# Nanobody substitutions against a winged helix-turn-helix protein

The target is a winged helix-turn-helix domain-containing protein from unclassified Elusimicrobiota.

Target sequence, possibly a single domain: METTIGLYAGKIWEYLTRHPKVDVMKLKFELNITSSVLFMAVGWLAREDKISLTQDKNTLFIGLKK

Starting nanobody (VHH) binder, numbered sequentially along the chain: QVQLQESGGGLVQAGGSLRLSCTTSGFTDSVIALSWFRQAPGEEREFVGAILAVVGYADYADSVKGRFTISRDNAKNTFYLQMNSLKTEDTAVYYCAKLGKDPDSGSGLPKMYWGQGTQVTVSS

Computed backbone of the complex, before any changes:
């Protein structure tokens, strides 16, 4: 579990370097990952202060934080 | 001491409702993401749902979507799993879990923290 989360946290980070703001559901679809992996990897990146999270109604946007 | 503790399990009839609680303690930082899993006898542990607590955004396994809701008590480090329209196949031990830093890692590698579990039994 932890190894998989770390792998996809890296893939999410790399994706965001090319797509500086993305809808979380589009990210899930583009990377073909499960909700469990997505939420834990996003939570980990947010905990490490690597990403920003912005909610607009029912849409969650993810971007890089520098 | 980092701890997750579930409560609120029990016996309920099919079609009924139950609310589980997950109390978090010993963490030095805010709980950013929390997940619920369940495990029936002889089965692998199954994802139920997760919440990004900082924004309140949640998603669920297809098998429970529309029936289960995760929420948070903002005044306390307590998360809830509201289970409605329960079915016999929802019978399992329910666990809450979060990802945190491994305190023994110099780089702060991720570590999963699990609760002890609470039994939910749905009778027909």

All structures and binding effects described here are computed predictions, not measurements.

## Step 1: Ile32Tyr

Is Ile32Tyr, in CDR1, a gain or a loss for binding? The prediction is a gain, and the variant becomes the working design.

Both side chains rest against Gly43, Ala46 and Arg47 on a target helix. With the partners unchanged, a plausible explanation is that the broad tyrosine ring better covers the shallow surface left by glycine and alanine.

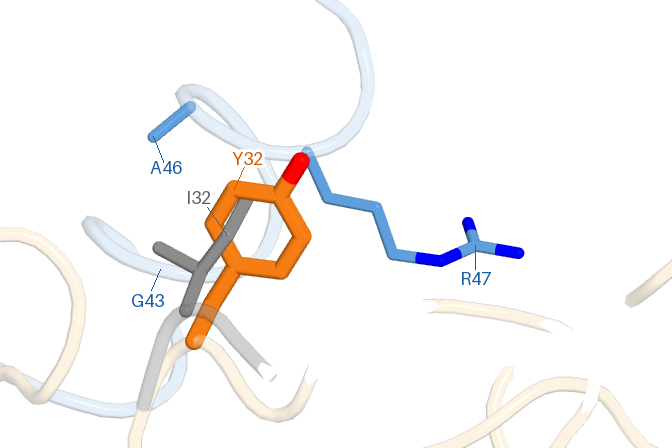
Ile32Tyr is shown with the old side chain in gray, the new one in orange, and target Gly43, Ala46 and Arg47 in blue. Here and below, any dashes link polar atoms that lie close in one sampled model; the description keeps to bonds found in a majority of the models.

## Step 2: Tyr32Lys

Which binds more strongly, Tyr32Lys or the working design? The working design is predicted to be stronger, so Tyr32 stays.

Lysine reaches the same target residues, but a flexible positive chain probably suits the neighborhood of target Arg47 poorly. Elsewhere, binder Ala33 leaves target Met40, binder Asp59 leaves target Met25, and binder Ser35 loses its hydrogen bond to target Ser36.

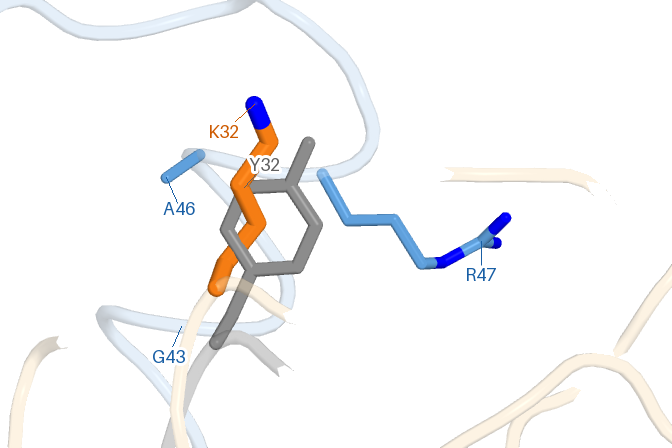
Tyr32Lys is shown beside target Gly43, Ala46 and Arg47.

## Step 3: Asp29Glu

Does binding survive Asp29Glu intact? Yes, predicted binding is about the same, and the working design keeps Asp29.

Either acid at this CDR1 position lies against target Arg47 and forms a salt bridge with it. The charge pairing appears to tolerate the extra length of glutamate without profiting from it.

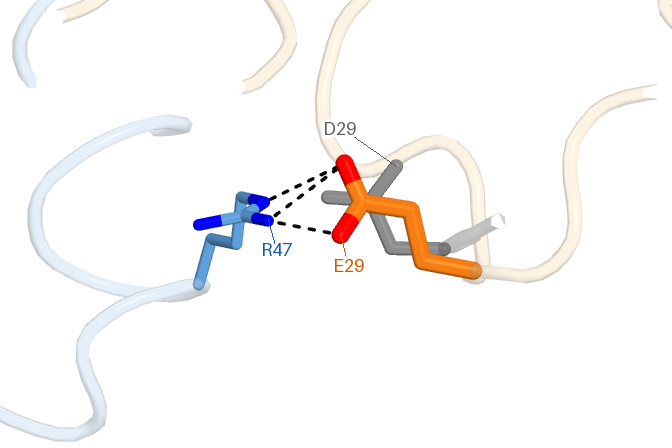
Asp29Glu is shown with target Arg47.

## Step 4: Ala97Phe

Would you call Ala97Phe a gain or a loss? It is a large predicted loss, and Ala97 is retained.

This alanine at the base of CDR3 only grazes target Met40. With phenylalanine, the binder cannot be placed reliably on the target. The ring may simply lack room: a light contact need not mean there is a cavity to fill.

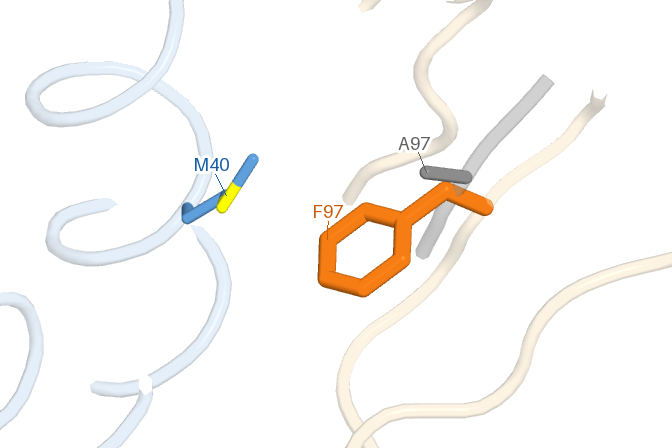
Ala97Phe is shown with target Met40.

## Step 5: Ala33Lys and Leu52Trp

How does Ala33Lys with Leu52Trp rank against the working design? The pair is expected to bind far more weakly, and neither substitution is kept.

In the working design, Ala33 of CDR1 touches target Phe39 and Met40, while Leu52 of CDR2 touches target Phe39 and Val42. The variant has no dependable bound arrangement. A charge beside this hydrophobic patch, an oversized ring, or both could be responsible.

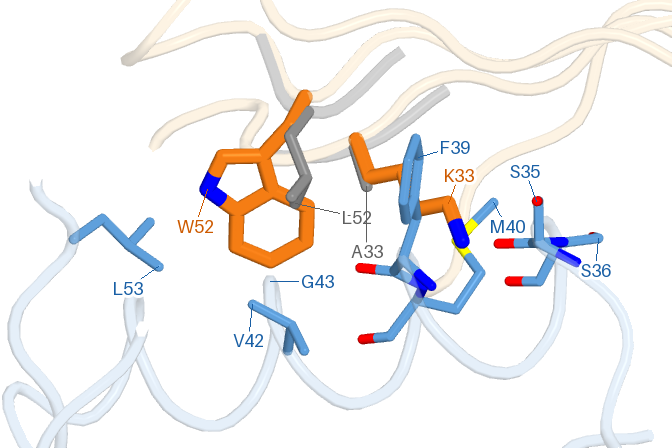
Ala33Lys and Leu52Trp are laid onto the earlier design's pose, near target Phe39, Met40 and Val42.

## Step 6: Lys101Pro and Met112Leu

Does binding hold up under Lys101Pro and Met112Leu, both in CDR3? Yes, it is computed to be about equal, and the working design stays as it is.

Proline removes a positive charge close to target Arg47, keeps touching that residue and adds contact with target Trp44. Leucine reproduces methionine's contacts with target Met1, Glu2 and Met40, including the backbone hydrogen bond to Glu2. The substitutions may each be neutral, or their effects may cancel.

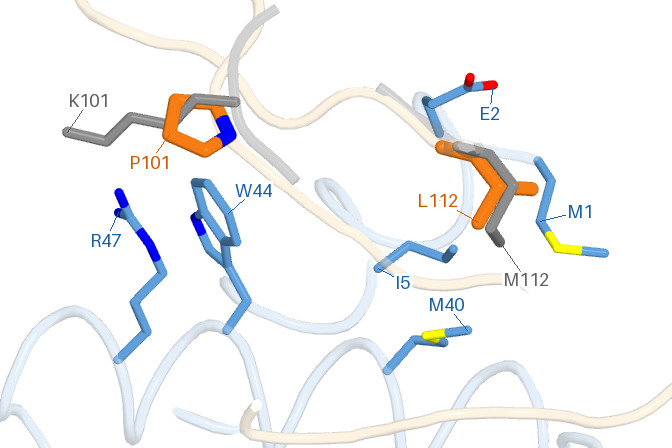
Lys101Pro and Met112Leu are shown with target Met1, Glu2, Ile5, Met40, Trp44 and Arg47.

## Step 7: Val55Met and Tyr57Trp

Do Val55Met and Tyr57Trp, both in CDR2, add up to a gain or a loss? The modelled result is a large loss, and both are set aside.

Binder Val55 sits against target strand residues Leu53 and Leu60, and binder Tyr57 nestles among target Val24, Met25, Phe39 and Leu60. Enlarging both leaves no trustworthy picture of the complex. Crowding is a reasonable guess, though neither substitution can be singled out.

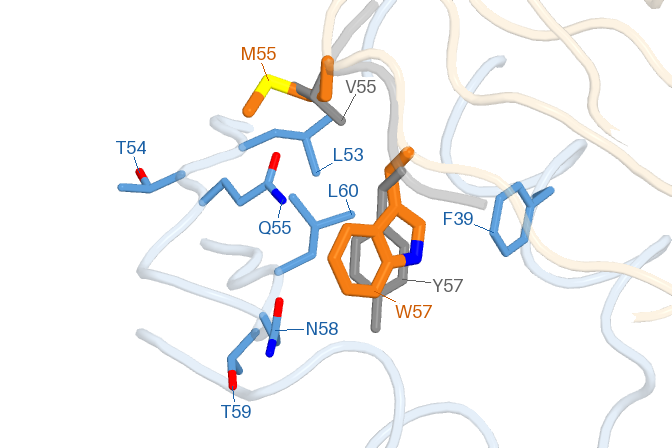
Val55Met and Tyr57Trp are shown near target Phe39, Leu53, Gln55 and Leu60.

## Step 8: Ala50Phe

Rank Ala50Phe against the working design: which binds more strongly? The prediction favors the working design, which keeps Ala50.

This CDR2 alanine meets target Phe39, and phenylalanine also reaches target Ser35 and Leu38. Binder Ser35 gains contact with target Phe39, and binder Tyr57 gains a backbone hydrogen bond to target Gln55. However, binder Tyr32 leaves target Gly43 and Ala46, and binder Asp29 loses its packing against target Arg47. The ring seems to make local contacts at the expense of CDR1.

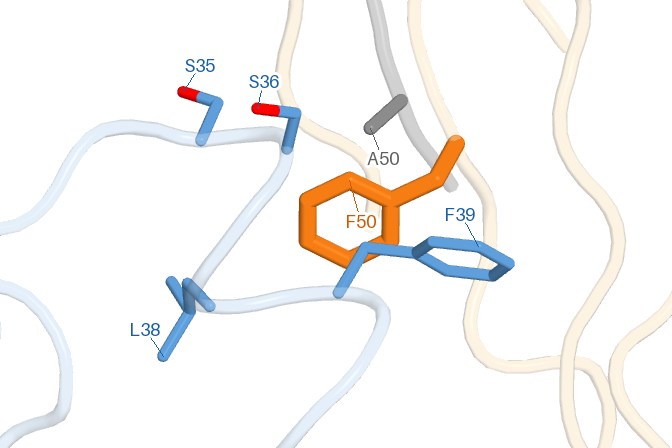
Ala50Phe is shown with target Ser35, Ser36, Leu38 and Phe39.

## Step 9: Tyr57Pro

Does binding come through Tyr57Pro intact? No, it is predicted to weaken sharply, so Tyr57 remains.

Proline could hardly span target Val24, Met25, Phe39 and Leu60 as tyrosine does, and it may also distort the CDR2 backbone. Both reasons are inferences, since the variant's position on the target is uncertain.

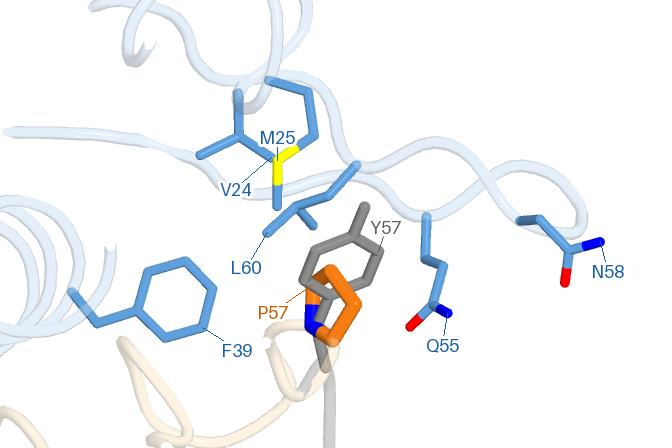
Tyr57Pro is laid onto the earlier design's pose, near target Val24, Met25, Phe39 and Leu60.

## Step 10: Ala58Leu

In your view, is Ala58Leu a gain or a loss? It is computed to be a large loss and is not carried forward.

Ala58 in CDR2 just brushes target Phe39, and the leucine variant finds no convincing placement. Extra bulk might disturb the flanking binder residues Tyr57 and Asp59, but the alanine's faint contact does not itself explain the result.

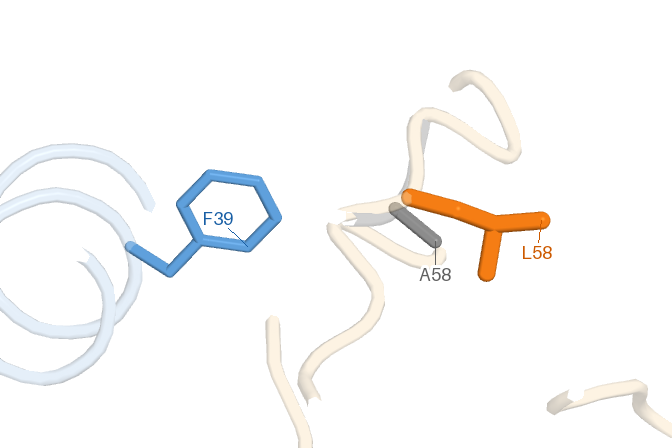
Ala58Leu is shown with target Phe39.

## Step 11: Tyr32Trp

Which holds the target more tightly, Tyr32Trp or the working design? Neither, as they are predicted to be about equivalent, and Tyr32 stays.

Tryptophan covers target Gly43, Ala46 and Arg47 just as tyrosine does. Alongside the isoleucine and lysine results, this suggests that an aromatic face is useful here, with no further reward for a larger one.

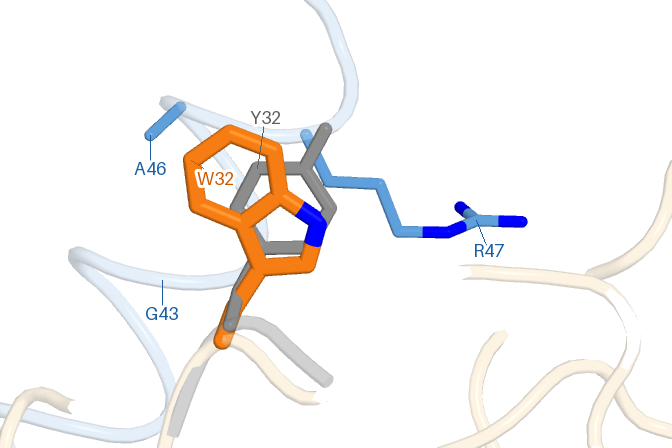
Tyr32Trp is shown beside target Gly43, Ala46 and Arg47.

## Step 12: Leu99Val and Lys101Pro

Does binding survive Leu99Val together with Lys101Pro? Yes, and it is predicted to improve, so both CDR3 substitutions enter the working design.

Valine keeps leucine's contacts with target Ile5 and Met40 but gives up Trp44. Proline picks up target Trp44 and removes the like charge beside target Arg47. Binder Pro110 also gains target Ile5 and Gly6, while binder Met112 loses its backbone hydrogen bond to target Glu2. Charge relief and repacking may both contribute, but neither substitution is tested alone.

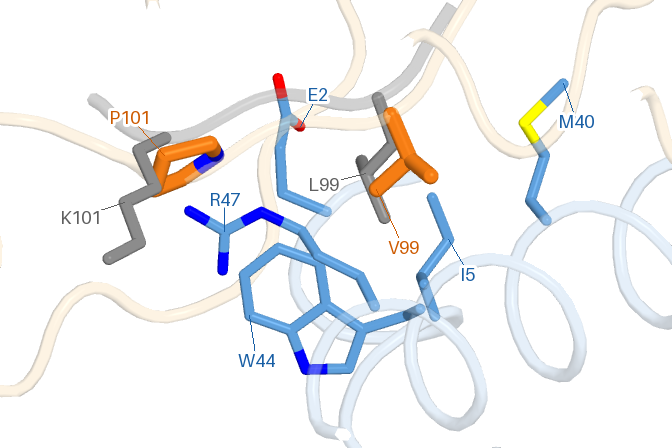
Leu99Val and Lys101Pro are shown with target Glu2, Ile5, Met40, Trp44 and Arg47.

## Step 13: Pro101Asp

Is Pro101Asp a gain or a loss for binding? A loss is predicted, and Pro101 is kept.

Aspartate forms a salt bridge with target Arg47 but gives up proline's packing against target Trp44 and Arg47. The new charge pair apparently does not make up for that packing, or perhaps for the stiffness proline lends the loop.

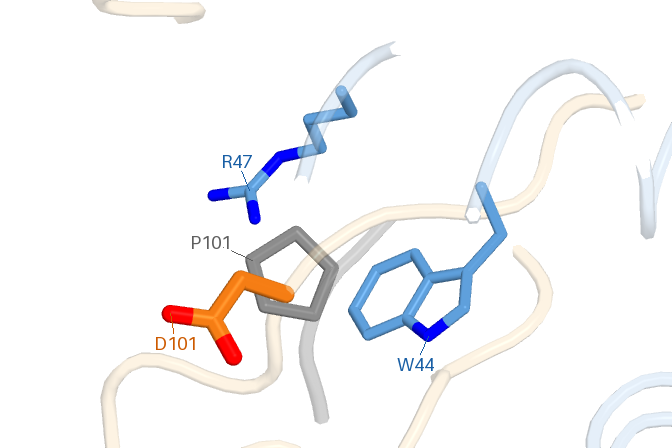
Pro101Asp is shown with target Trp44 and Arg47.

## Step 14: Tyr57Phe and Pro101Tyr

Set Tyr57Phe with Pro101Tyr against the working design: which is stronger? The working design has the better predicted binding and is unchanged.

Lacking the hydroxyl, binder Phe57 retains target Phe39 and Leu60 but loses Val24 and Met25. Binder Asp59 also leaves target Met25. Binder Tyr101 meets target Trp44 and Arg47 as proline does, and binder Met112 regains its backbone hydrogen bond to target Glu2. The missing contacts hint at position 57, though losing proline's rigidity could matter too.

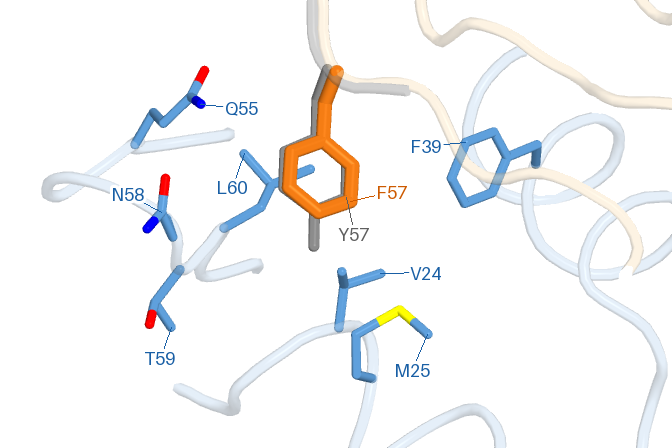
Tyr57Phe is shown near target Val24, Met25, Phe39 and Leu60.

## Step 15: Ala50Met

Does binding withstand Ala50Met? No, modelled binding falls steeply, so Ala50 stays.

Methionine still touches target Phe39. Binder Phe37 gains target Met40, and binder Met112 recovers its backbone hydrogen bond to target Glu2. Yet binder Tyr32, Ala33 and Val55 lose target Gly43, Met40 and Leu60, respectively. As with phenylalanine, a larger residue here may push other parts of the binder out of position.

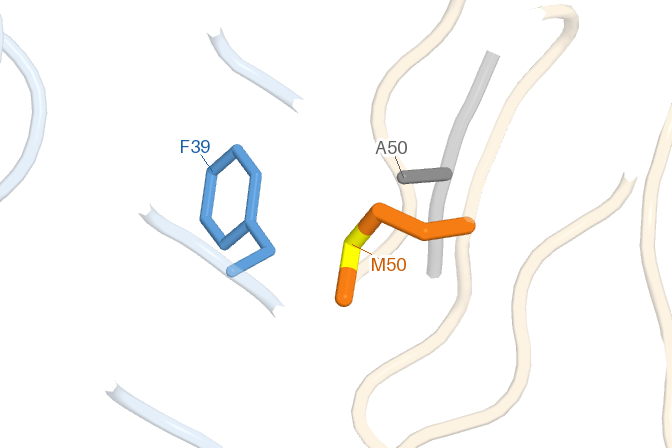
Ala50Met is shown with target Phe39.

## Step 16: Met112Val

Would you expect a gain or a loss from Met112Val? The prediction is a gain, and valine joins the working design.

Binder Met112 at this stage touches target Ile5 and Met40. Valine instead meets target Met1, Glu2 and Met40 and restores the backbone hydrogen bond to Glu2. Binder framework residue Phe37 gains target Met40, while binder Ala33, Val55 and Asp59 lose target Met40, Leu60 and Met25, respectively. The compact side chain may let CDR3 settle better against the target's N-terminus.

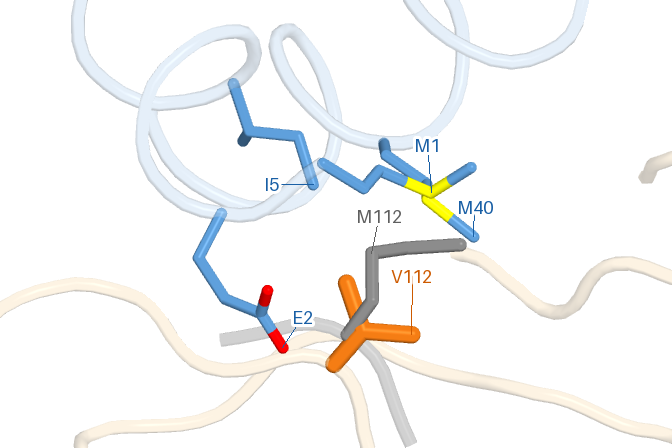
Met112Val is shown with target Met1, Glu2, Ile5 and Met40.

## The resulting design

The best design of the series carries Ile32Tyr, Leu99Val, Lys101Pro and Met112Val. It is predicted to bind far better than the start, with moderate confidence in the modelled interface.

Final sequence: QVQLQESGGGLVQAGGSLRLSCTTSGFTDSVYALSWFRQAPGEEREFVGAILAVVGYADYADSVKGRFTISRDNAKNTFYLQMNSLKTEDTAVYYCAKVGPDPDSGSGLPKVYWGQGTQVTVSS

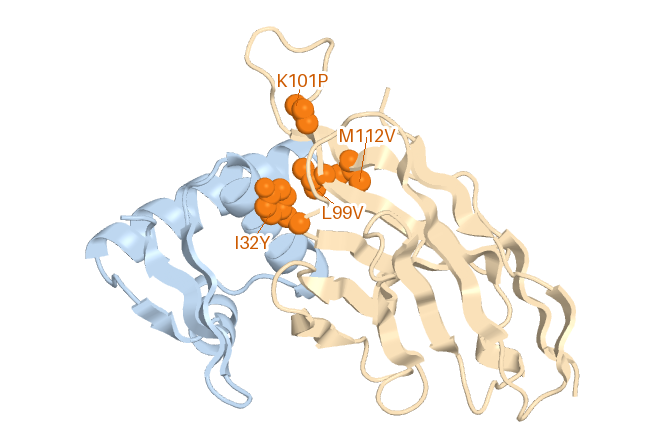
The whole complex is shown with the target in pale blue, the binder in pale orange and the side chains that differ from the start as orange spheres.

## What this target wants from a binder

The predictions favor closely fitted, largely hydrophobic coverage of the target helix from Ser35 to Arg47. In CDR1, that means tyrosine or tryptophan at position 32, over target Gly43, Ala46 and Arg47. Either acid at binder position 29 supplies a salt bridge to the same arginine.

In CDR2, they favor keeping Ala50, Leu52 and Tyr57 around target Phe39, with the tyrosine extending to target Val24 and Leu60. Binder Asp59 hydrogen-bonds to target Ser35, and framework residues Phe37 and Phe47 together cover target Ser35, Ser36 and Met40.

In CDR3, compact nonpolar residues fare best. Val99 and Pro101, favored as a pair, span target Ile5, Met40, Trp44 and Arg47, with binder Pro110 also on Trp44. Binder Val112 sits against the target's N-terminus.

The predictions argue against enlarging the binder's alanines at 50, 58 and 97, and against lysine at 32, proline at 57 or aspartate at 101. Ala33Lys with Leu52Trp, Val55Met with Tyr57Trp, and Tyr57Phe with Pro101Tyr are disfavored as pairs. Added bulk or a new salt bridge is best judged by what it costs the rest of the interface.